Interviewer: A methionine sits among the hydrophobic side chains of this site on a Streptomyces DUF6011 domain-containing protein.

The target is: MSTVPFGRYTDAQFGVPRAMVDLVENGYYAVREAEHSDWVFLRVSRPDSGQHKDHIKIQSQHGERLKLVCLVLPPESSVGYSVINGQVKDLIITLVVNPKMAAVQYGREVGQCCRCGKPLTDNRSRHYGIGPECEKYWPDIIELVDEDEELAKLREDDEEEHEPYF

The starting minibinder is: MSRKERIRKRKENSKRIQKIPKRFLTDAPPEEKVKLLKEAAEIIIALPKEANVKLVIAALESAIKDPNMSEENKEKVRKILDEVLAKQ

Modelled complex:
């Protein structure tokens, strides 16, 4: 069961250290609990002013609408998380385990840059899920996508050796 | 050794790198968490390019502060963390 009640939680109560979430850069991510589940689109941001200054905001994206799901409090706070939507824990776990692949998946599913949200307009950008100006800040994405394709090709070869098609 | 065998080994390592943090965060009891952290540390020491070193360090530091972790297990995690940091 991955649902948590609305409320405020320490890192230990929530079960995810804030330091792991802090490794996730600002951007857009697609996560899902299982291969056949619907995608959930998330925006991660770090406001530098206002009431959420120095927090990590996690919002769910529904078309063009963003809905606040969770606030991650600054490291000096004894409270770690302010949960607004009780289904957030499994999404955060999926996000922190492999955030760059979640970012690529967002760009592919939505057709918008996983770093800045601008539309992707060329075949290369749509393939990697990130626009050409933004990929310079996230060079790992290119290597990650290329490695993922290489691994998929190896699985196809394995199927021919063990379970050939038809 | 063949090209296919080298690539298959890389595939296996990639799967291990992705599964350990998820298991650590979701369902492992404290003793299994220590075991998973030791395995993750061994992977990043041996294959630093293939693992998120910062994620593993964050997990180790969190386990040391975990009130559900016994002092004996915290000592084991501290030793693992020291070894990882020495390789950085």
């Amino acid at each position: 069961m991955s649902t948590v009640p609305f409320g405020r939680y320490t890192d230990a109560q929530f079960g995810v250290p804030r330091a792991m979430v802090d490794l996730v850069e600002n951007g857009y991510y697609a996560v899902r609990e299982a291969e056949h589940s619907d995608w959930v689109f998330l925006r991660v941001s770090r406001p530098d002013s206002g009431q959420h200054k120095d927090h990590i905001k996690i919002q769910s994206q529904h078309g063009e609408r963003l809905k606040l799901v969770c606030l991650v409090l600054p490291p000096e706070s004894s409270v770690g998380y302010s949960v607004i939507n009780g289904q957030v824990k499994d999404l955060i776990i999926t996000l922190v385990v492999n955030p760059k692949m979640a970012a690529v998946q967002y760009g592919r599913e939505v057709g918008q840059c996983c770093r800045c949200g601008k539309p992707l307009t060329d075949n290369r950008s749509r393939h990697y899920g990130i626009g050409p100006e933004c990929e310079k800040y996230w060079p790992d994405i290119i290597e990650l996508v290329d490695e993922d394709e290489e691994l998929a090709k190896l699985r196809e070869d394995d199927e021919e050796e063990h379970e050939p098609y038809f | 050794m063949s090209r296919k065998e080298r690539i298959r080994k890389r595939k296996e390592n990639s799967k291990r790198i992705q599964k350990i943090p998820k298991r650590f965060l979701t369902d492992a009891p404290p003793e299994e968490k220590v075991k998973l952290l030791k395995e993750a540390a061994e992977i990043i020491i041996a294959l630093p390019k293939e693992a998120n070193v910062k994620l593993v360090i964050a997990a180790l530091e969190s386990a040391i502060k975990d009130p559900n972790m016994s002092e004996e297990n915290k000592e084991k995690v501290r030793k693992i963390l020291d070894e990882v940091l020495a390789k950085q």

How do they meet?

Designer: That methionine, target Met20, lies against binder Leu25 in helix 1 and Leu55 in helix 3. Helix 1 also reaches target Ile93, Leu151 and Leu154, while helix 3 covers target Pro17, Ala19 and Leu23. All these structures are computed, and every binding outcome is a prediction drawn from them, not a measurement.

Interviewer: The first round changes binder glutamine 18 to phenylalanine and alanine 59 to lysine. The glutamine grazes target Val97 and Asn98, the alanine Met20. What happens?

Designer: Predicted affinity falls sharply, and no reliable pose emerges. Added bulk or a charge beside target Met20 could be responsible.

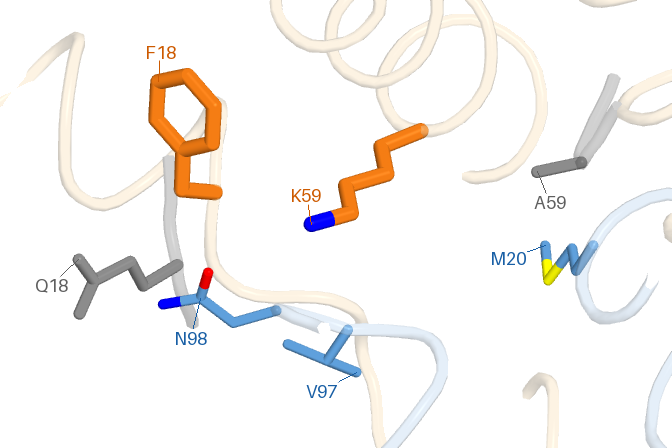
Glutamine 18 to phenylalanine and alanine 59 to lysine are overlaid on the earlier pose, with old side chains gray, new ones orange, and target Met20, Val97 and Asn98 blue. Each close-up shows one of several predicted models, with close polar atoms joined by dashes; only those that persist from model to model count as bonds in the text.

Interviewer: What about lysine 22 to aspartate and threonine 26 to aspartate? The lysine rests on target Ile93; the threonine, in a loop, has no lasting partner.

Designer: The modelled interaction gets much weaker, with no dependable placement. Short acidic side chains may suit the surface around target Ile93 poorly.

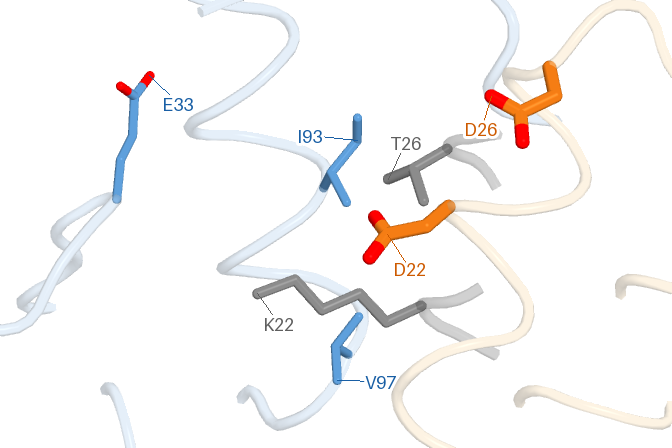
Lysine 22 to aspartate and threonine 26 to aspartate appear with target Glu33, Ile93 and Val97.

Interviewer: And isoleucine 7 to arginine with glutamate 42 to arginine? The isoleucine meets target Leu154; the glutamate is off the interface in helix 2.

Designer: Predicted affinity drops steeply. Without a trustworthy pose, contacts cannot say which substitution matters.

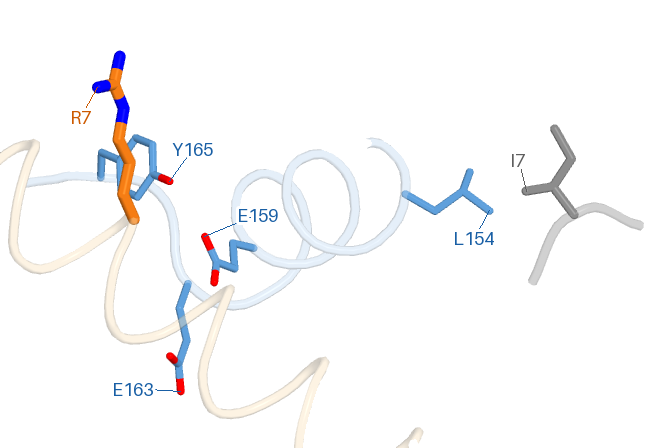
Isoleucine 7 to arginine is overlaid on the earlier pose near target Leu154 and Glu159.

Interviewer: Next come lysine 22 to glutamate and leucine 25 to glutamate. Both originals touch target Ile93, and the leucine also touches Met20.

Designer: The modelled interaction is far weaker and the pose uncertain. Burying a carboxylate in the leucine's hydrophobic seat is probably costly, though either substitution could contribute.

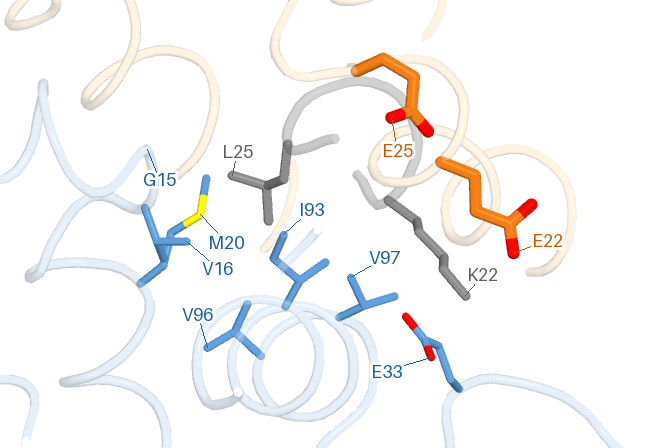
Lysine 22 to glutamate and leucine 25 to glutamate are overlaid on the earlier pose near target Met20 and Ile93.

Interviewer: How about arginine 8 to tyrosine and lysine 11 to arginine? In helix 1, Arg8 brushes target Leu154 and Asp158, and Lys11 lies against target Leu151.

Designer: Predicted affinity holds level, so the starting design remains the incumbent. The tyrosine finds no steady partner. The new arginine keeps the contact with target Leu151, plausibly because its stem resembles lysine's.

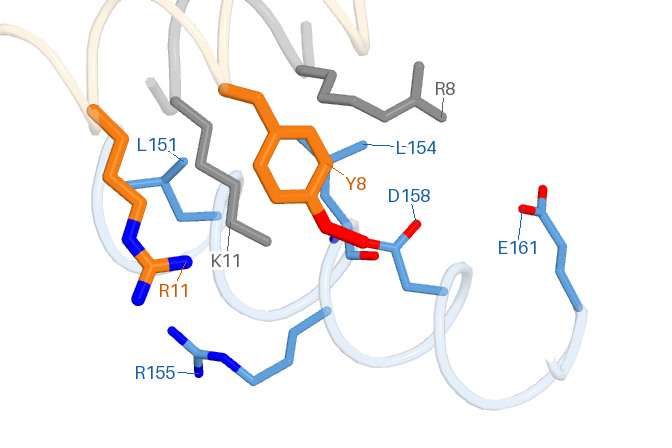
Arginine 8 to tyrosine and lysine 11 to arginine appear with target Leu151, Leu154 and Asp158.

Interviewer: Take isoleucine 7 to proline and leucine 25 to asparagine. The first sits on target Leu154, the second on Met20 and Ile93.

Designer: There is a large fall in predicted affinity, and no credible pose. Proline may disrupt helix 1, and polar asparagine is probably a poor substitute for leucine's packing.

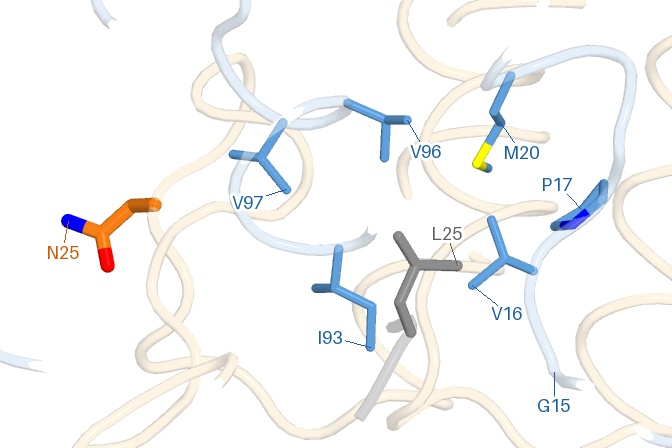
Leucine 25 to asparagine is overlaid on the earlier pose near target Met20 and Ile93.

Interviewer: What of lysine 9 to glutamate and lysine 15 to glutamate? Neither helix 1 lysine consistently touches the target.

Designer: Predicted affinity rises, making this the incumbent. Neither glutamate makes steady contact, but binder Asp27 gains a salt bridge to target Lys89. Reducing positive charge on a very basic helix may help indirectly.

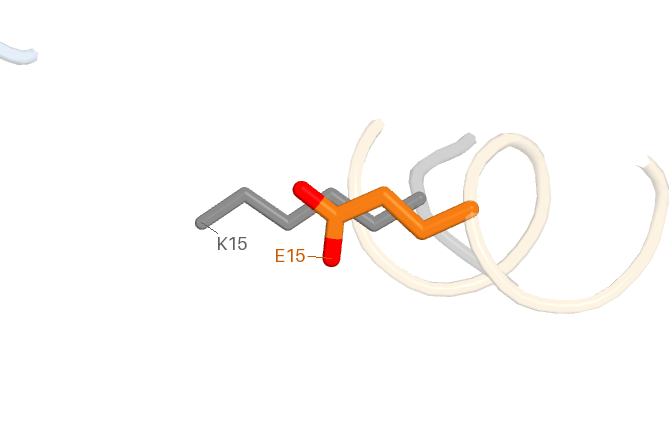
Lysine 15 to glutamate is shown with no target residue close enough to draw.

Interviewer: Then aspartate 27 to valine, at that loop salt bridge, and alanine 58 to tryptophan, where helix 3 meets target Ala19?

Designer: The modelled interaction weakens greatly, leaving no reliable pose. Valine cannot form the bridge, and tryptophan may not fit the alanine's space.

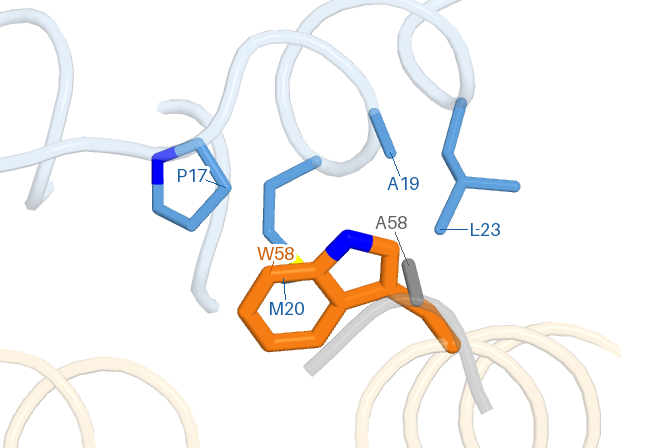
Alanine 58 to tryptophan appears with target Pro17, Ala19, Met20 and Leu23.

Interviewer: And lysine 22 to valine with alanine 59 to valine? The lysine now only skims target Ile93 and Val97, and the alanine skims Met20.

Designer: Predicted affinity falls a long way. Binder Val22 keeps the light contacts and Val59 settles against target Met20, but the bridge to target Lys89 disappears. That loss may outweigh the added packing.

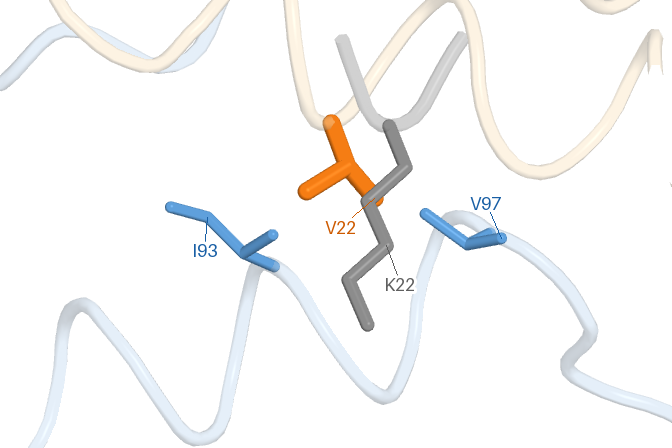
Lysine 22 to valine appears with target Ile93 and Val97.

Interviewer: Consider lysine 4 to glutamate and serine 62 to alanine. The lysine touches target Leu154 and pairs with Asp158 and Glu161; the serine meets target Pro17.

Designer: The modelled interaction is about as strong, and the incumbent stays. Both packing contacts survive while the lysine's salt bridges go, suggesting those bridges add little.

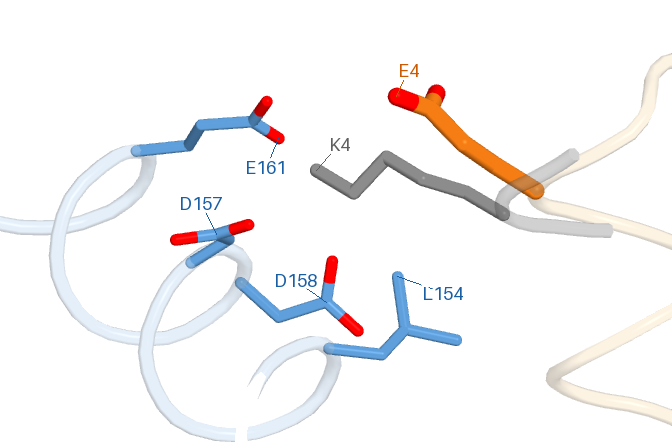
Lysine 4 to glutamate appears with target Leu154, Asp158 and Glu161.

Interviewer: What about isoleucine 7 to arginine with lysine 22 to arginine? The isoleucine lies against target Glu150, Leu151 and Leu154; the lysine grazes Ile93 and Val97.

Designer: The modelled interaction gets stronger, and both are carried forward. Binder Arg7 only brushes target Leu154, but Arg22 rests on target Ile93 and hydrogen bonds to Thr94, so its longer reach may explain the gain. Arg7 also featured in an earlier loss, so its context appears to matter.

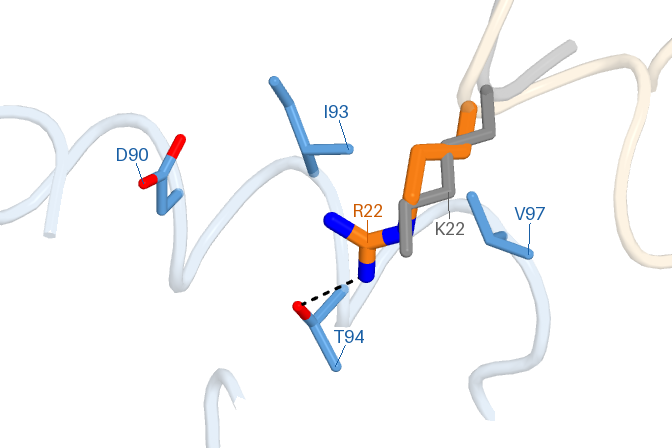
Lysine 22 to arginine appears with target Ile93, Thr94 and Val97.

Interviewer: Next are proline 21 to isoleucine and threonine 26 to tyrosine. The proline, in helix 1, contacts target Val97; the threonine has no stable partner.

Designer: Predicted affinity rises sharply, giving a new incumbent. The isoleucine meets target Met20, while the tyrosine lies on target Asp90 and Ile93 and hydrogen bonds to that aspartate. The pose shifts: binder Arg7 gains a bridge to target Glu150, while binder Lys49 loses one to target Glu147, among other changes. A more regular helix and fuller hydrophobic coverage could both contribute.

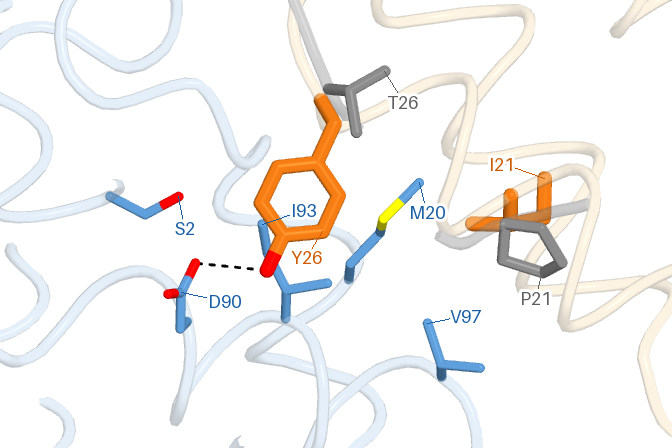
Proline 21 to isoleucine and threonine 26 to tyrosine appear with target Met20, Asp90, Ile93 and Val97.

Interviewer: How about arginine 10 to glutamine and lysine 11 to isoleucine? The arginine pairs with target Glu147; the lysine pairs with Asp148 and touches Leu151.

Designer: Predicted affinity hardly moves, so neither is kept. Both bridges vanish, but isoleucine still covers target Leu151, which may be enough.

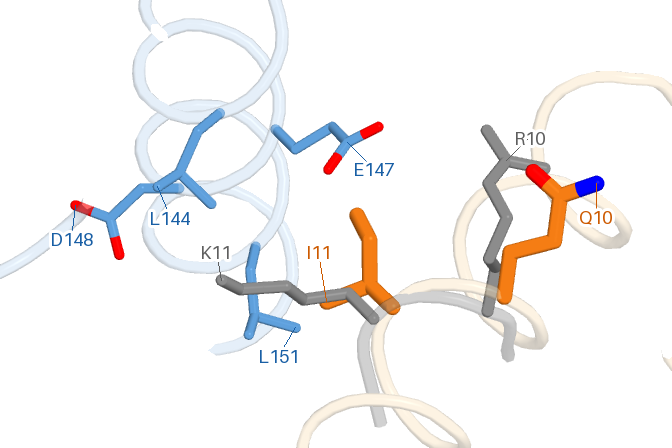
Arginine 10 to glutamine and lysine 11 to isoleucine appear with target Glu147, Asp148 and Leu151.

Interviewer: And arginine 7 to leucine with arginine 10 to glycine? These arginines bridge to target Glu150 and Glu147, respectively.

Designer: The modelled interaction is essentially unchanged, and the incumbent stands. Glycine makes no lasting contact, leucine nestles against target Glu147, Glu150 and Leu151, and binder Arg3 takes over the Glu150 bridge, perhaps compensating.

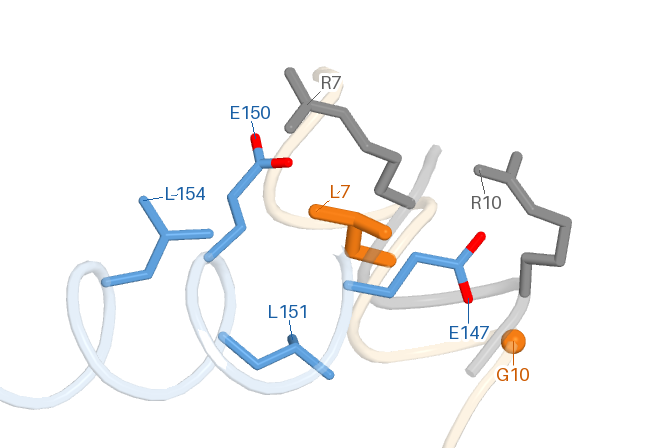
Arginine 7 to leucine and arginine 10 to glycine appear with target Glu147, Glu150 and Leu151.

Interviewer: What follows from asparagine 52 to glutamate and leucine 55 to arginine? The loop asparagine brushes target Val97; the leucine sits on Met20 and Val97.

Designer: Predicted affinity stays similar, and neither is adopted. The glutamate has no steady partner, while the arginine lies along target Leu23 and Val97. Its hydrocarbon stem probably stands in for leucine.

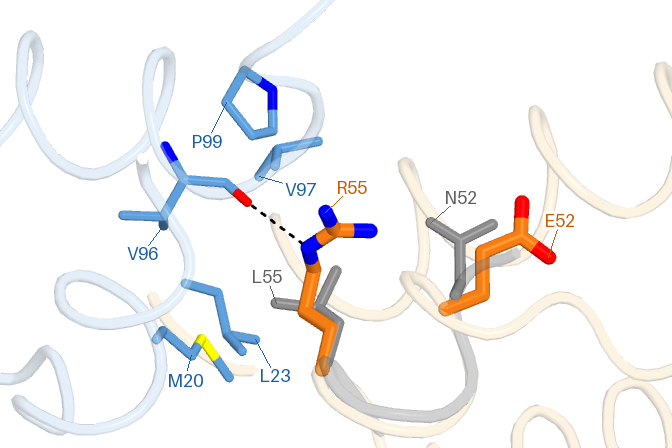
Asparagine 52 to glutamate and leucine 55 to arginine appear with target Met20, Leu23 and Val97.

Interviewer: Take lysine 11 to tyrosine and phenylalanine 24 to glycine. The lysine engages target Asp148 and Leu151; the phenylalanine just reaches Met20.

Designer: The modelled interaction becomes much weaker. The tyrosine touches target Leu151 and hydrogen bonds to Arg155, but glycine has no steady contact, and binder Gln18 loses its hydrogen bond to target Asn98. Glycine may loosen helix 1, though its effect is not isolated.

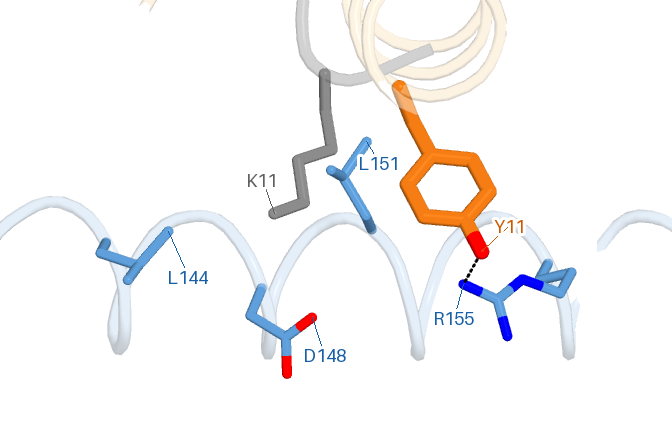
Lysine 11 to tyrosine appears with target Asp148, Leu151 and Arg155.

Interviewer: What about tyrosine 26 to serine and alanine 59 to tyrosine? The existing tyrosine holds target Asp90 and Ile93; the alanine grazes Met20.

Designer: Predicted affinity falls. Serine loses the hydrogen bond and only skims target Ile93. The new tyrosine covers target Pro17 and Met20, while binder Ile21 moves from that methionine to target Val97. Both the lost ring and crowding are plausible causes.

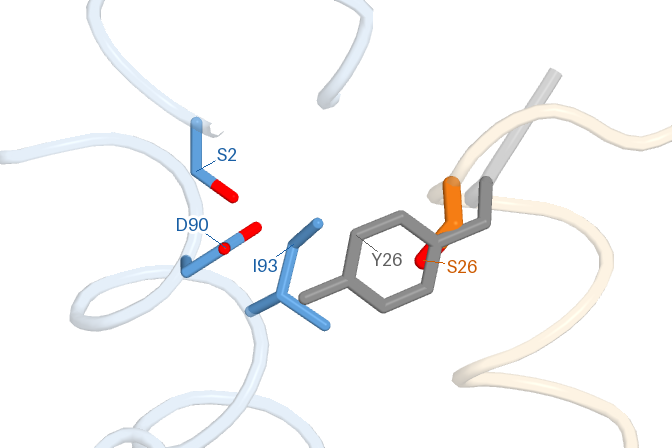
Tyrosine 26 to serine appears with target Asp90 and Ile93.

Interviewer: And tyrosine 26 to histidine, at those same contacts, with serine 62 to tryptophan, where helix 3 meets target Pro17?

Designer: Predicted affinity is about even, so the incumbent stays. Histidine keeps the hydrogen bond to target Asp90 and the contact with Ile93, suggesting another polar ring can serve. Tryptophan spreads over target Gly15, Val16 and Pro17, but binder Ala58 leaves target Ala19, possibly cancelling any gain.

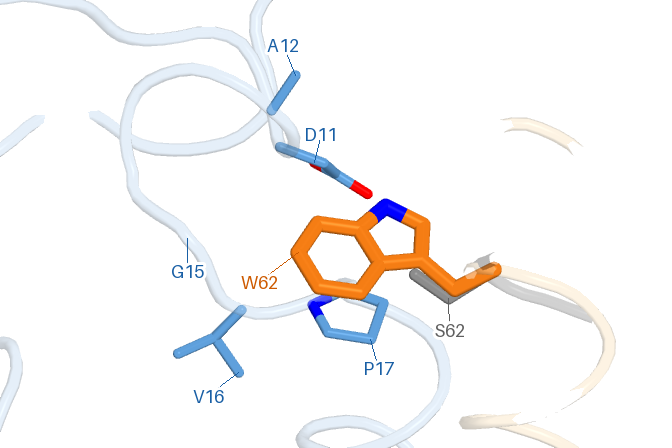
Serine 62 to tryptophan appears with target Gly15, Val16 and Pro17.

Interviewer: Which design comes out best overall?

Designer: The incumbent from round twelve: MSRKERRRERKENSERIQKIIRRFLYDAPPEEKVKLLKEAAEIIIALPKEANVKLVIAALESAIKDPNMSEENKEKVRKILDEVLAKQ

It carries isoleucine 7 to arginine, lysine 9 to glutamate, lysine 15 to glutamate, proline 21 to isoleucine, lysine 22 to arginine and threonine 26 to tyrosine. Its predicted affinity is far above the starting design's, and its interface is modelled with confidence.

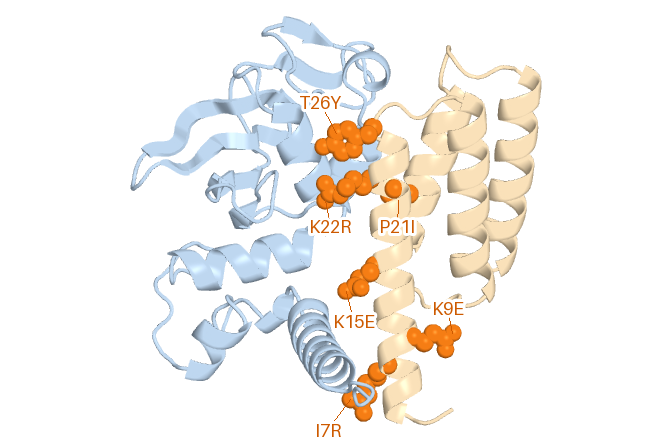
The final complex shows the target in pale blue and the binder in pale orange, with side chains that differ from the start as orange spheres.

Interviewer: So what does this target want from a binder?

Designer: The predictions favor hydrophobic coverage of target Met20, Ile93 and Val97, supplied by binder Ile21, Leu25 and Leu55, although arginine is tolerated at 55. Around that patch they favor hydrogen bonds: binder Gln18 to target Asn98, Arg22 to target Thr94, and tyrosine or histidine at 26 to target Asp90. Early in helix 1, packing against target Leu151 and Leu154 persists while individual salt bridges seem dispensable.

Because the substitutions come in pairs, individual blame is uncertain. Still, the predictions argue against acidic or short side chains at binder position 22, polar ones at 25, serine at 26, anything larger than alanine at 58 or 59, and proline at 7 or glycine at 24.